# Editing a nanobody against a Kribbella protein

The target is the Tetracyclin repressor-like C-terminal domain-containing protein from Kribbella.

Target sequence: MTPDHPTDQNAVRNLDSPRQLADWAQTLVAHHKRQLASPAPSPRPAGIDDSSSASLHRTWDDLSAGFVSLQHKNLLVDGADPAVLATAFMAALQGGYLLSAIARHTGPLEIAVEMALRQVARSLTDEPPRPHDRSHR

Starting nanobody, numbered sequentially along the chain: EVQLVESGGGLVQPGGSLRLSCAASGGTYLIEWTGWFRQAPGKEREFVAAIRSSFGDTAYADSVKGRFTISADNSKNTAYLQMNSLKPEDTAVYYCAKGVFREVDDWGQGTLVTVSS

In silico complex, binder last:
């Protein structure tokens, strides 16, 4: 089994830490880079269909649940709203994919993901990074 | 696997300046920060400063704000800590670190900074 599968939606539904969200987003960028490097032409986007709409809704719901999980763990500042964060993150992903398709490289997606993760970082509680003893824990 | 190499430590008089460097190998992570922690004898390792080079966001411990400046050179995968107005209380081993959000993933070997008359 490879942990880098880009469509593992359960990876963000129950977040134990913001790191898991960042890891997931990194795999999306890596996967899209491979798609754009493929010699086979990508099919043009079809009109809206149920499986495409269902997949987007699932991702959106999973992100919402993930941010709720972080809130439950007291990792989000007071006033941060999980639904707002998930919607903004989802919008960044969709805009990034669209512009990357136009540009035919992952630069726009990378920018969009970095901006979204920066907004997440600003919504985390304001504690500095803590040392961790990797040999014992 | 990321390797971190610090340089620039040494002995300096109070009021003096030093510049630390941290060169890293690897690291394609989008939101990764690079920064420094320090550990004085008999004390816990404490956060000093960090930068996310993709947007230039910085964070500083209160004890160093206004005196220390962190920066990055993405083309060299290197971060710098300019330490001005050094005090005896700044004496410590300074460790370069990389991580994501609040988690430290990798540590350097450390470089000693001594501030003494």
């Amino acid at each position: 089994m490879t942990p880098d599968h880009p469509t593992d939606q359960n990876a963000v539904r129950n977040l134990d830490s913001p790191r898991q969200l960042a890891d997931w987003a990194q795999t999306l960028v890596a996967h899209h880079k491979r798609q754009l490097a493929s010699p086979a032409p990508s099919p043009r986007p079809a009109g809206i269909d149920d499986s495409s709409s269902a997949s987007l809704h699932r991702t959106w719901d999973d992100l919402s649940a993930g941010f709720v999980s972080l809130q439950h763990k007291n990792l989000l500042v007071d006033g941060a709203d999980p639904a707002v964060l998930a919607t903004a993150f989802m919008a960044a992903l969709q805009g990034g994919y669209l512009l990357s398709a136009i540009a035919r490289h992952t630069g726009p997606l990378e920018i969009a993901v970095e901006m979204a993760l920066r907004q997440v970082a600003r919504s985390l509680t304001d504690e500095p990074p803590r040392p961790h003893d990797r040999s014992h824990r | 696997e990321v390797q971190l190499v610090e340089s620039g430590g040494g002995l300096v008089q109070p009021g003096g300046s030093l510049r630390l460097s941290c060169a890293a190998s690897g690291g394609t992570y989008l939101i990764e920060w690079t920064g420094w922690f320090r550990q004085a004898p008999g004390k816990e390792r404490e956060f000093v400063a960090a930068i996310r080079s993709s947007f230039g966001d910085t964070a500083y411990a209160d004890s160093v704000k206004g005196r220390f400046t962190i920066s990055a050179d993405n083309s060299k995968n290197t971060a710098y800590l300019q330490m001005n107005s050094l005090k005896p209380e700044d004496t410590a081993v300074y460790y370069c670190a990389k991580g994501v959000f609040r988690e430290v993933d990798d540590w350097g070997q450390g470089t000693l900074v001594t501030v003494s008359s």

All structures and binding changes here are computed by a model, not measured.

## Trial 1: Y29S+D105Y

The starting design is the first reference. Its Y29, in CDR1, lies against target A22, D23 and Q26 and hydrogen-bonds to A22 and D23. Its D105, in CDR3, forms a salt bridge with target R19.

Y29S+D105Y greatly weakens predicted binding. No reliable pose emerges, but losing either the ring or the charge could be responsible.

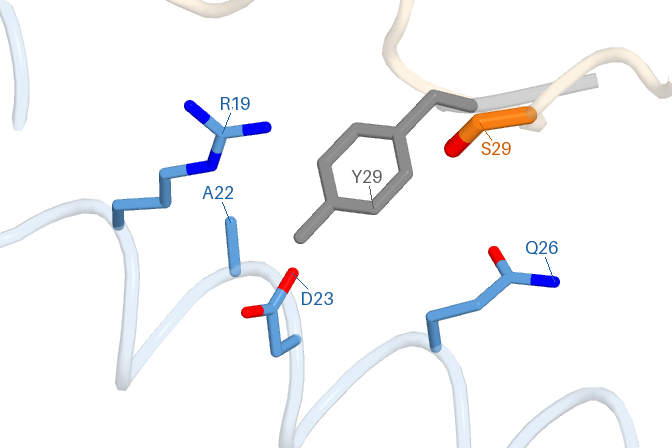
Y29S near target R19, A22, D23 and Q26, with the old side chain gray, the new one orange and target residues blue. The close-ups each come from a single predicted structure, whose polar contacts are dashed; the discussion ignores those that don't recur across predictions.

## Trial 2: I31L+D106Y

Binder I31, in CDR1, rests on target L117, while D106, in CDR3, has no stable partner.

This pair is predicted to bind more loosely than the reference. Its placement is uncertain, so a need for isoleucine's shape is only a guess.

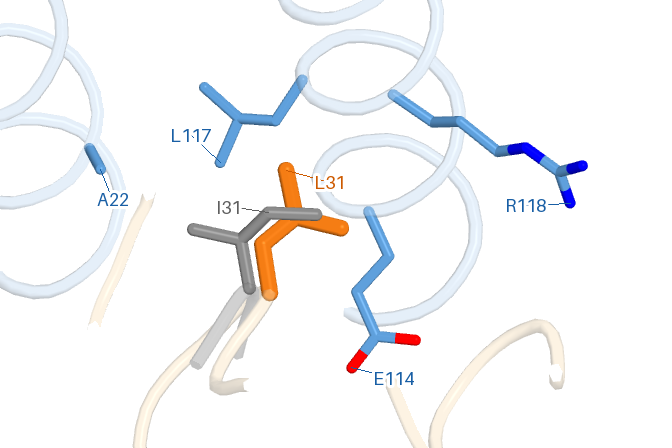
I31L beside target E114, L117 and R118.

## Trial 3: F101Y+R102F

In CDR3, F101 sits among target P18, R19, A22, A121 and L124. Binder R102 only grazes target L75 and the loop from L124 to R130.

The F101Y+R102F form performs better than the reference in the model and replaces it. Y101 gives up R19 but keeps the other contacts and hydrogen-bonds to the backbone of target L117. F102 meets target P18, L124 and D126. The hydroxyl, the extra packing or both may help.

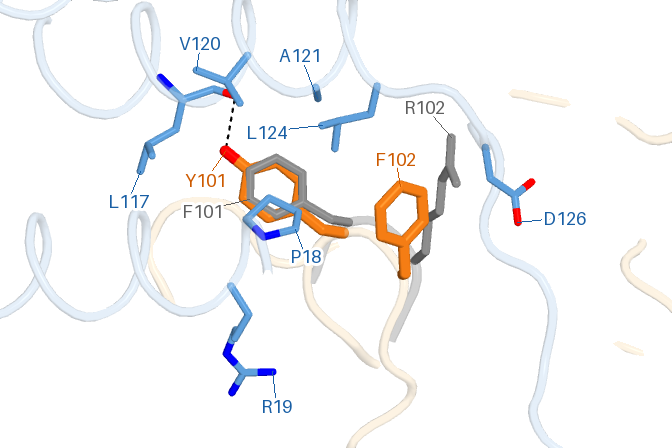
F101Y+R102F among target P18, L117, A121, L124 and D126.

## Trial 4: S54W+F102R

Binder S54, in CDR2, brushes target E114, and F102 covers target P18, L124 and D126.

Against the reference, this pair loses heavily on predicted binding and finds no dependable pose. Tryptophan may be too bulky here, though its effect is not isolated.

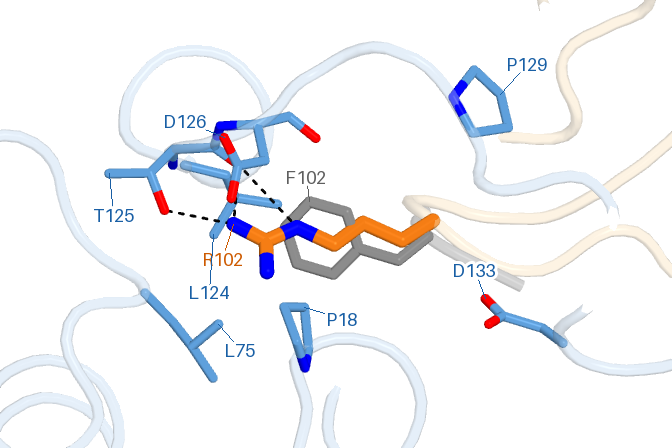
F102R near target P18, L124, T125 and D126.

## Trial 5: Y29N+V104N

Binder Y29 hydrogen-bonds to target A22 and D23 and leans on Q26. V104, in CDR3, skims target P131 and H136.

The computed verdict is strongly destabilizing for binding. The pose is unresolved, though both edits remove nonpolar surface, a possible cost.

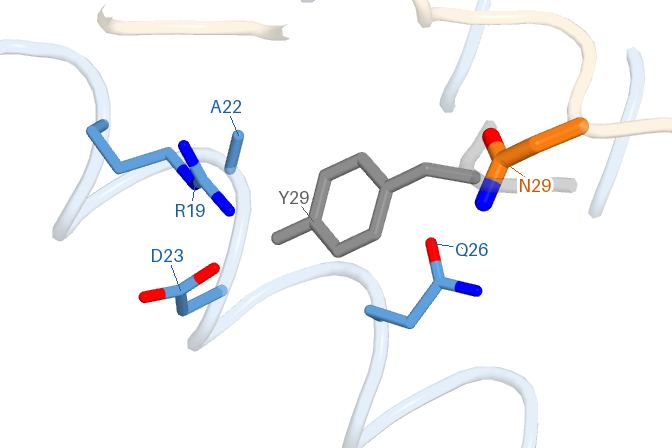
Y29N, laid onto the earlier design's pose, beside target R19, A22, D23 and Q26.

## Trial 6: R52I+Y101L

Binder R52, in CDR2, pairs with target E127. Y101 contacts target P18, A22, A121, L124 and the L117 backbone.

These edits compromise predicted affinity. I52 has no lasting contact, L101 retains only P18, and binder F102 trades target P18 for E127. Leucine probably fills the aromatic site poorly, although the lost salt bridge may also matter.

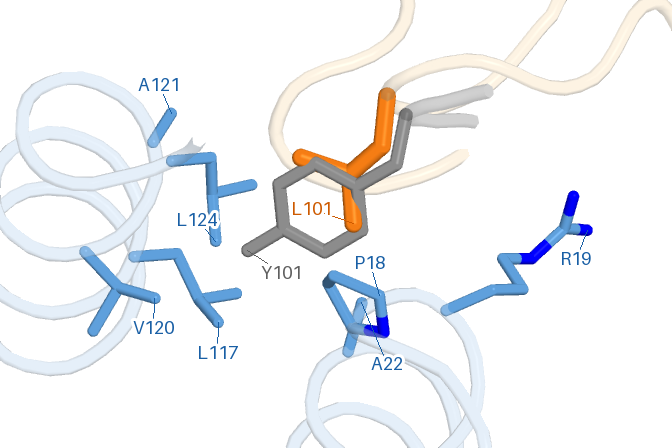
Y101L among target P18, A22, L117, A121 and L124.

## Trial 7: V100A+V104N

In CDR3, V100 rests against target R19, while V104 hardly reaches target P131 and H136.

V100A+V104N sharply weakens modelled binding, leaving no trustworthy pose. V104N has now accompanied two large losses, so valine may support the loop's shape, but each partner edit also alters a contact residue.

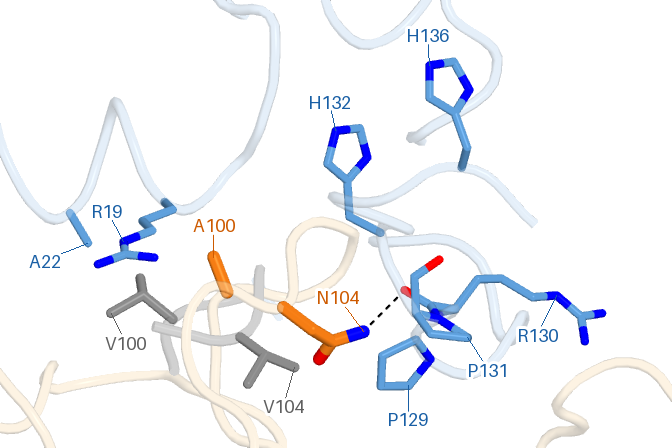
V100A+V104N near target R19, P131 and H136.

## Trial 8: V100I+E103D

Binder V100 and E103 both press against target R19, and E103 also makes a salt bridge to it.

Expect looser binding than the reference from this pair. Both new residues still touch R19, but the salt bridge disappears, plausibly because aspartate is shorter. Binder Y29 also loses its packing against target A22 and its bonds to the A22 and D23 backbone.

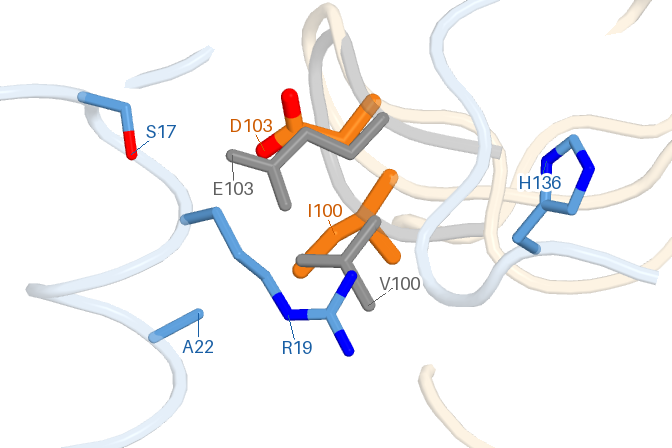
V100I+E103D beside target S17, R19 and A22.

## Trial 9: Y29E+F55L

Binder Y29 engages target A22, D23 and Q26. F55, in CDR2, lies across target E114, M115 and R118.

The Y29E+F55L form is predicted to perform worse than the reference and cannot be placed reliably. Glutamate might repel target D23, and leucine offers less surface than a ring.

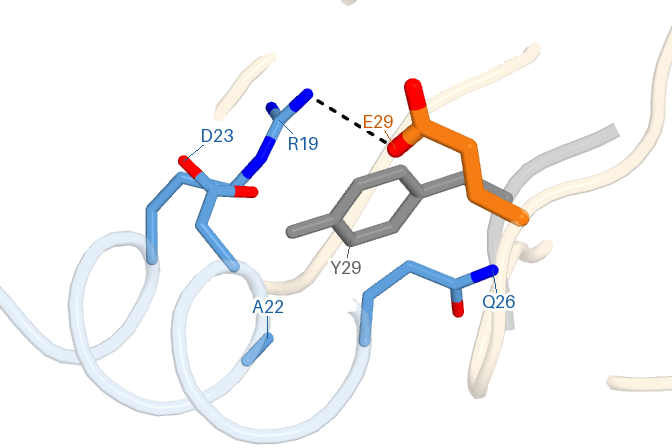
Y29E near target R19, A22, D23 and Q26.

## Trial 10: F55W+V100T

Binder F55 covers target E114, M115 and R118, and binder V100 touches target R19.

Against the reference, this pair loses by a wide margin in the model. With no settled pose, crowding by tryptophan and the polarity of threonine remain conjectures.

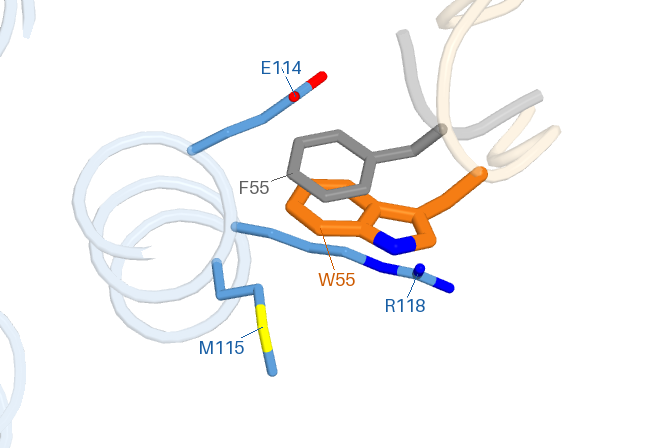
F55W beside target E114, M115 and R118.

## Trial 11: L30F+E103V

Binder L30, in CDR1, nestles among target Q26, V113 and E114, its backbone bonding to Q26. Binder E103 pairs with target R19.

The prediction is strongly destabilizing for binding, and the new contacts are uncertain. Valine cannot form the salt bridge, and phenylalanine may overfill leucine's space.

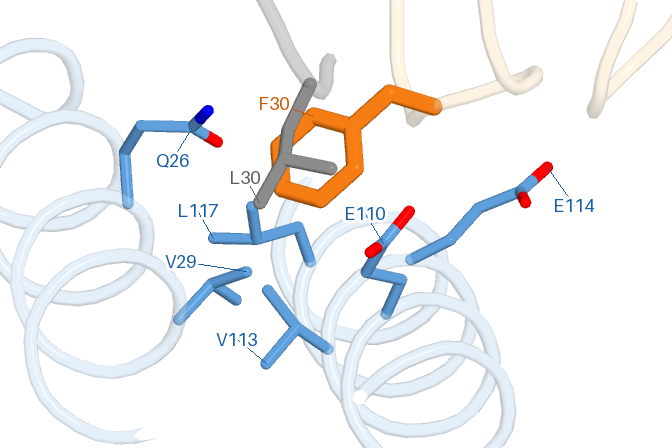
L30F among target Q26, V113, E114 and L117.

## Trial 12: Y29Q+S53L

Binder Y29 still contacts target A22, D23 and Q26, whereas S53, in CDR2, has no regular partner.

These edits boost predicted affinity, and the variant becomes the reference. Q29 hydrogen-bonds to target R19, while L53 finds no stable contact. Binder L30 shifts from target V113 to L117, and the backbone of binder I31 bonds to target E114. Glutamine may offer reach that serine and asparagine lack, without glutamate's charge, but L53 could also help indirectly.

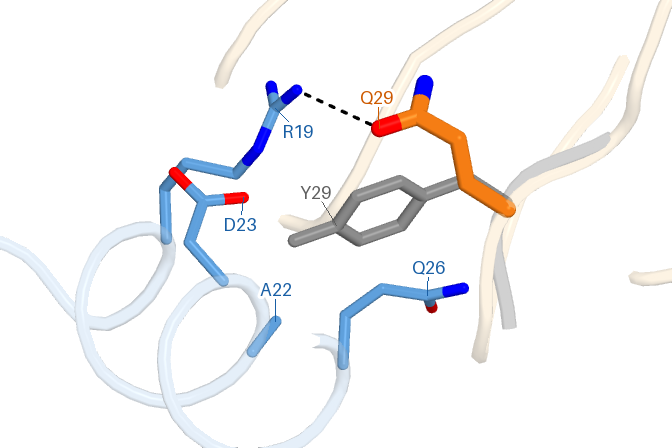
Y29Q near target R19, A22, D23 and Q26.

## Trial 13: R52I+F102R

Binder R52 now only brushes target A121 and E127, while F102 lies on target P18, L124 and D126.

R52I+F102R improves predicted binding and gives the next reference. I52 has no consistent partner. R102 forms a salt bridge with target E127, hydrogen bonds with T125 and a backbone-to-backbone bond with R130. Binder I31 gains packing against target E114, as does framework R45 against target P131.

This polar network plausibly explains the gain. Both edits earlier appeared in losing pairs, which casts suspicion on their partners, Y101L and S54W, although the surrounding design has changed too.

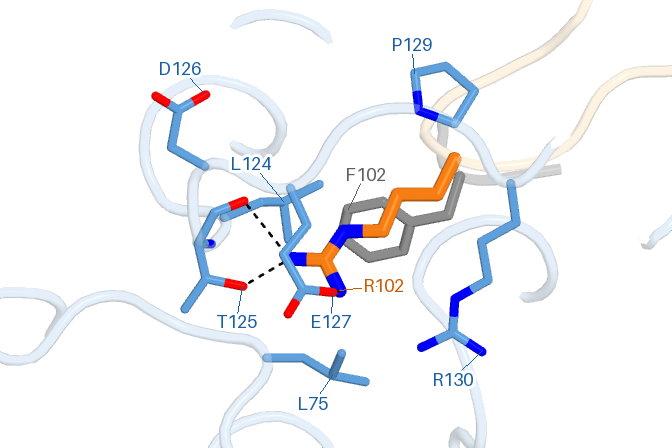
F102R beside target T125, E127 and R130.

## Trial 14: Q29S+R102Y

Binder Q29 bonds to target R19, and binder R102 holds target T125, E127 and R130.

This pair is predicted to be far looser than the reference. S29 loses R19 and merely grazes target E114. Y102 keeps the hydrogen bonds and meets target P18, L75, L124 and E127, but makes no salt bridge. Binder Y101 stops packing against target L117. The added ring apparently cannot make up for these losses.

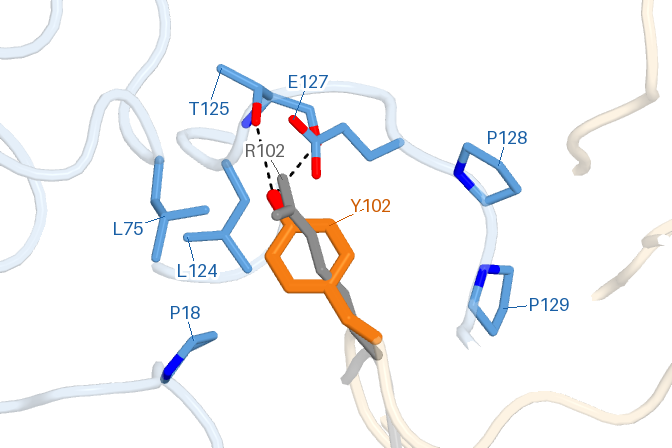
R102Y among target P18, L75, L124, T125 and E127.

## Trial 15: E32D+F55Y

Binder E32, in CDR1, scarcely meets target E114, while F55 spans target E114, M115 and R118.

The E32D+F55Y form performs worse than the reference in the model. D32 has no persistent contact, Y55 loses M115, and binder L30 slips from target L117 back to V113. The hydroxyl may displace the ring, though E32D could share the blame.

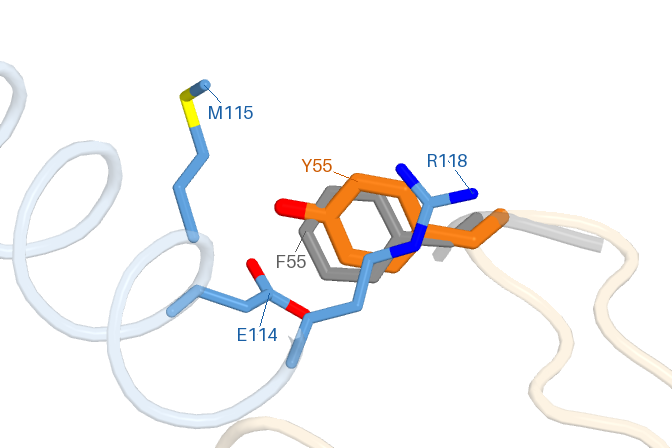
F55Y beside target E114, M115 and R118.

## The final design and what the target wants

The best design comes from trial 13 and carries Y29Q+R52I+S53L+F101Y, with position 102 back at arginine. It is predicted to bind far better than the start, through a confidently modelled interface.

Final sequence: EVQLVESGGGLVQPGGSLRLSCAASGGTQLIEWTGWFRQAPGKEREFVAAIILSFGDTAYADSVKGRFTISADNSKNTAYLQMNSLKPEDTAVYYCAKGVYREVDDWGQGTLVTVSS

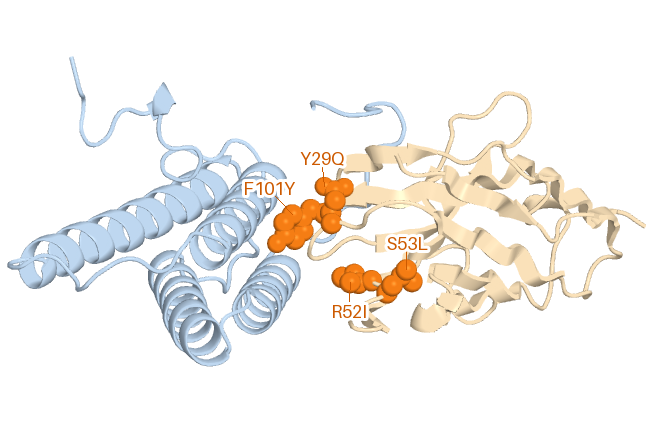
The final complex, with the target pale blue, the binder pale orange and side chains that differ from the start as orange spheres.

The predictions favor surrounding target R19 with binder glutamine at 29, valine at 100, glutamate at 103 and aspartate at 105. Along the target helix bearing E114 to R118, they favor aliphatic binder residues at 30 and 31, phenylalanine at 55 and aspartate at 57, which pairs with R118. Binder position 101 suits tyrosine, whose ring fills a nonpolar patch while its hydroxyl can reach the target backbone.

At the target's loop, the preferred design sets arginine at 102 against E127, and framework F37, R45, F47 and W107 against target P128, P129 and P131.

Because every edit came paired, the cautions are inferences. The predictions disfavor short or acidic side chains at binder position 29, extra bulk at 30 or 54, asparagine at 104, and replacing F55, V100, E103 or the ring at 101. Even conservative swaps deserve care.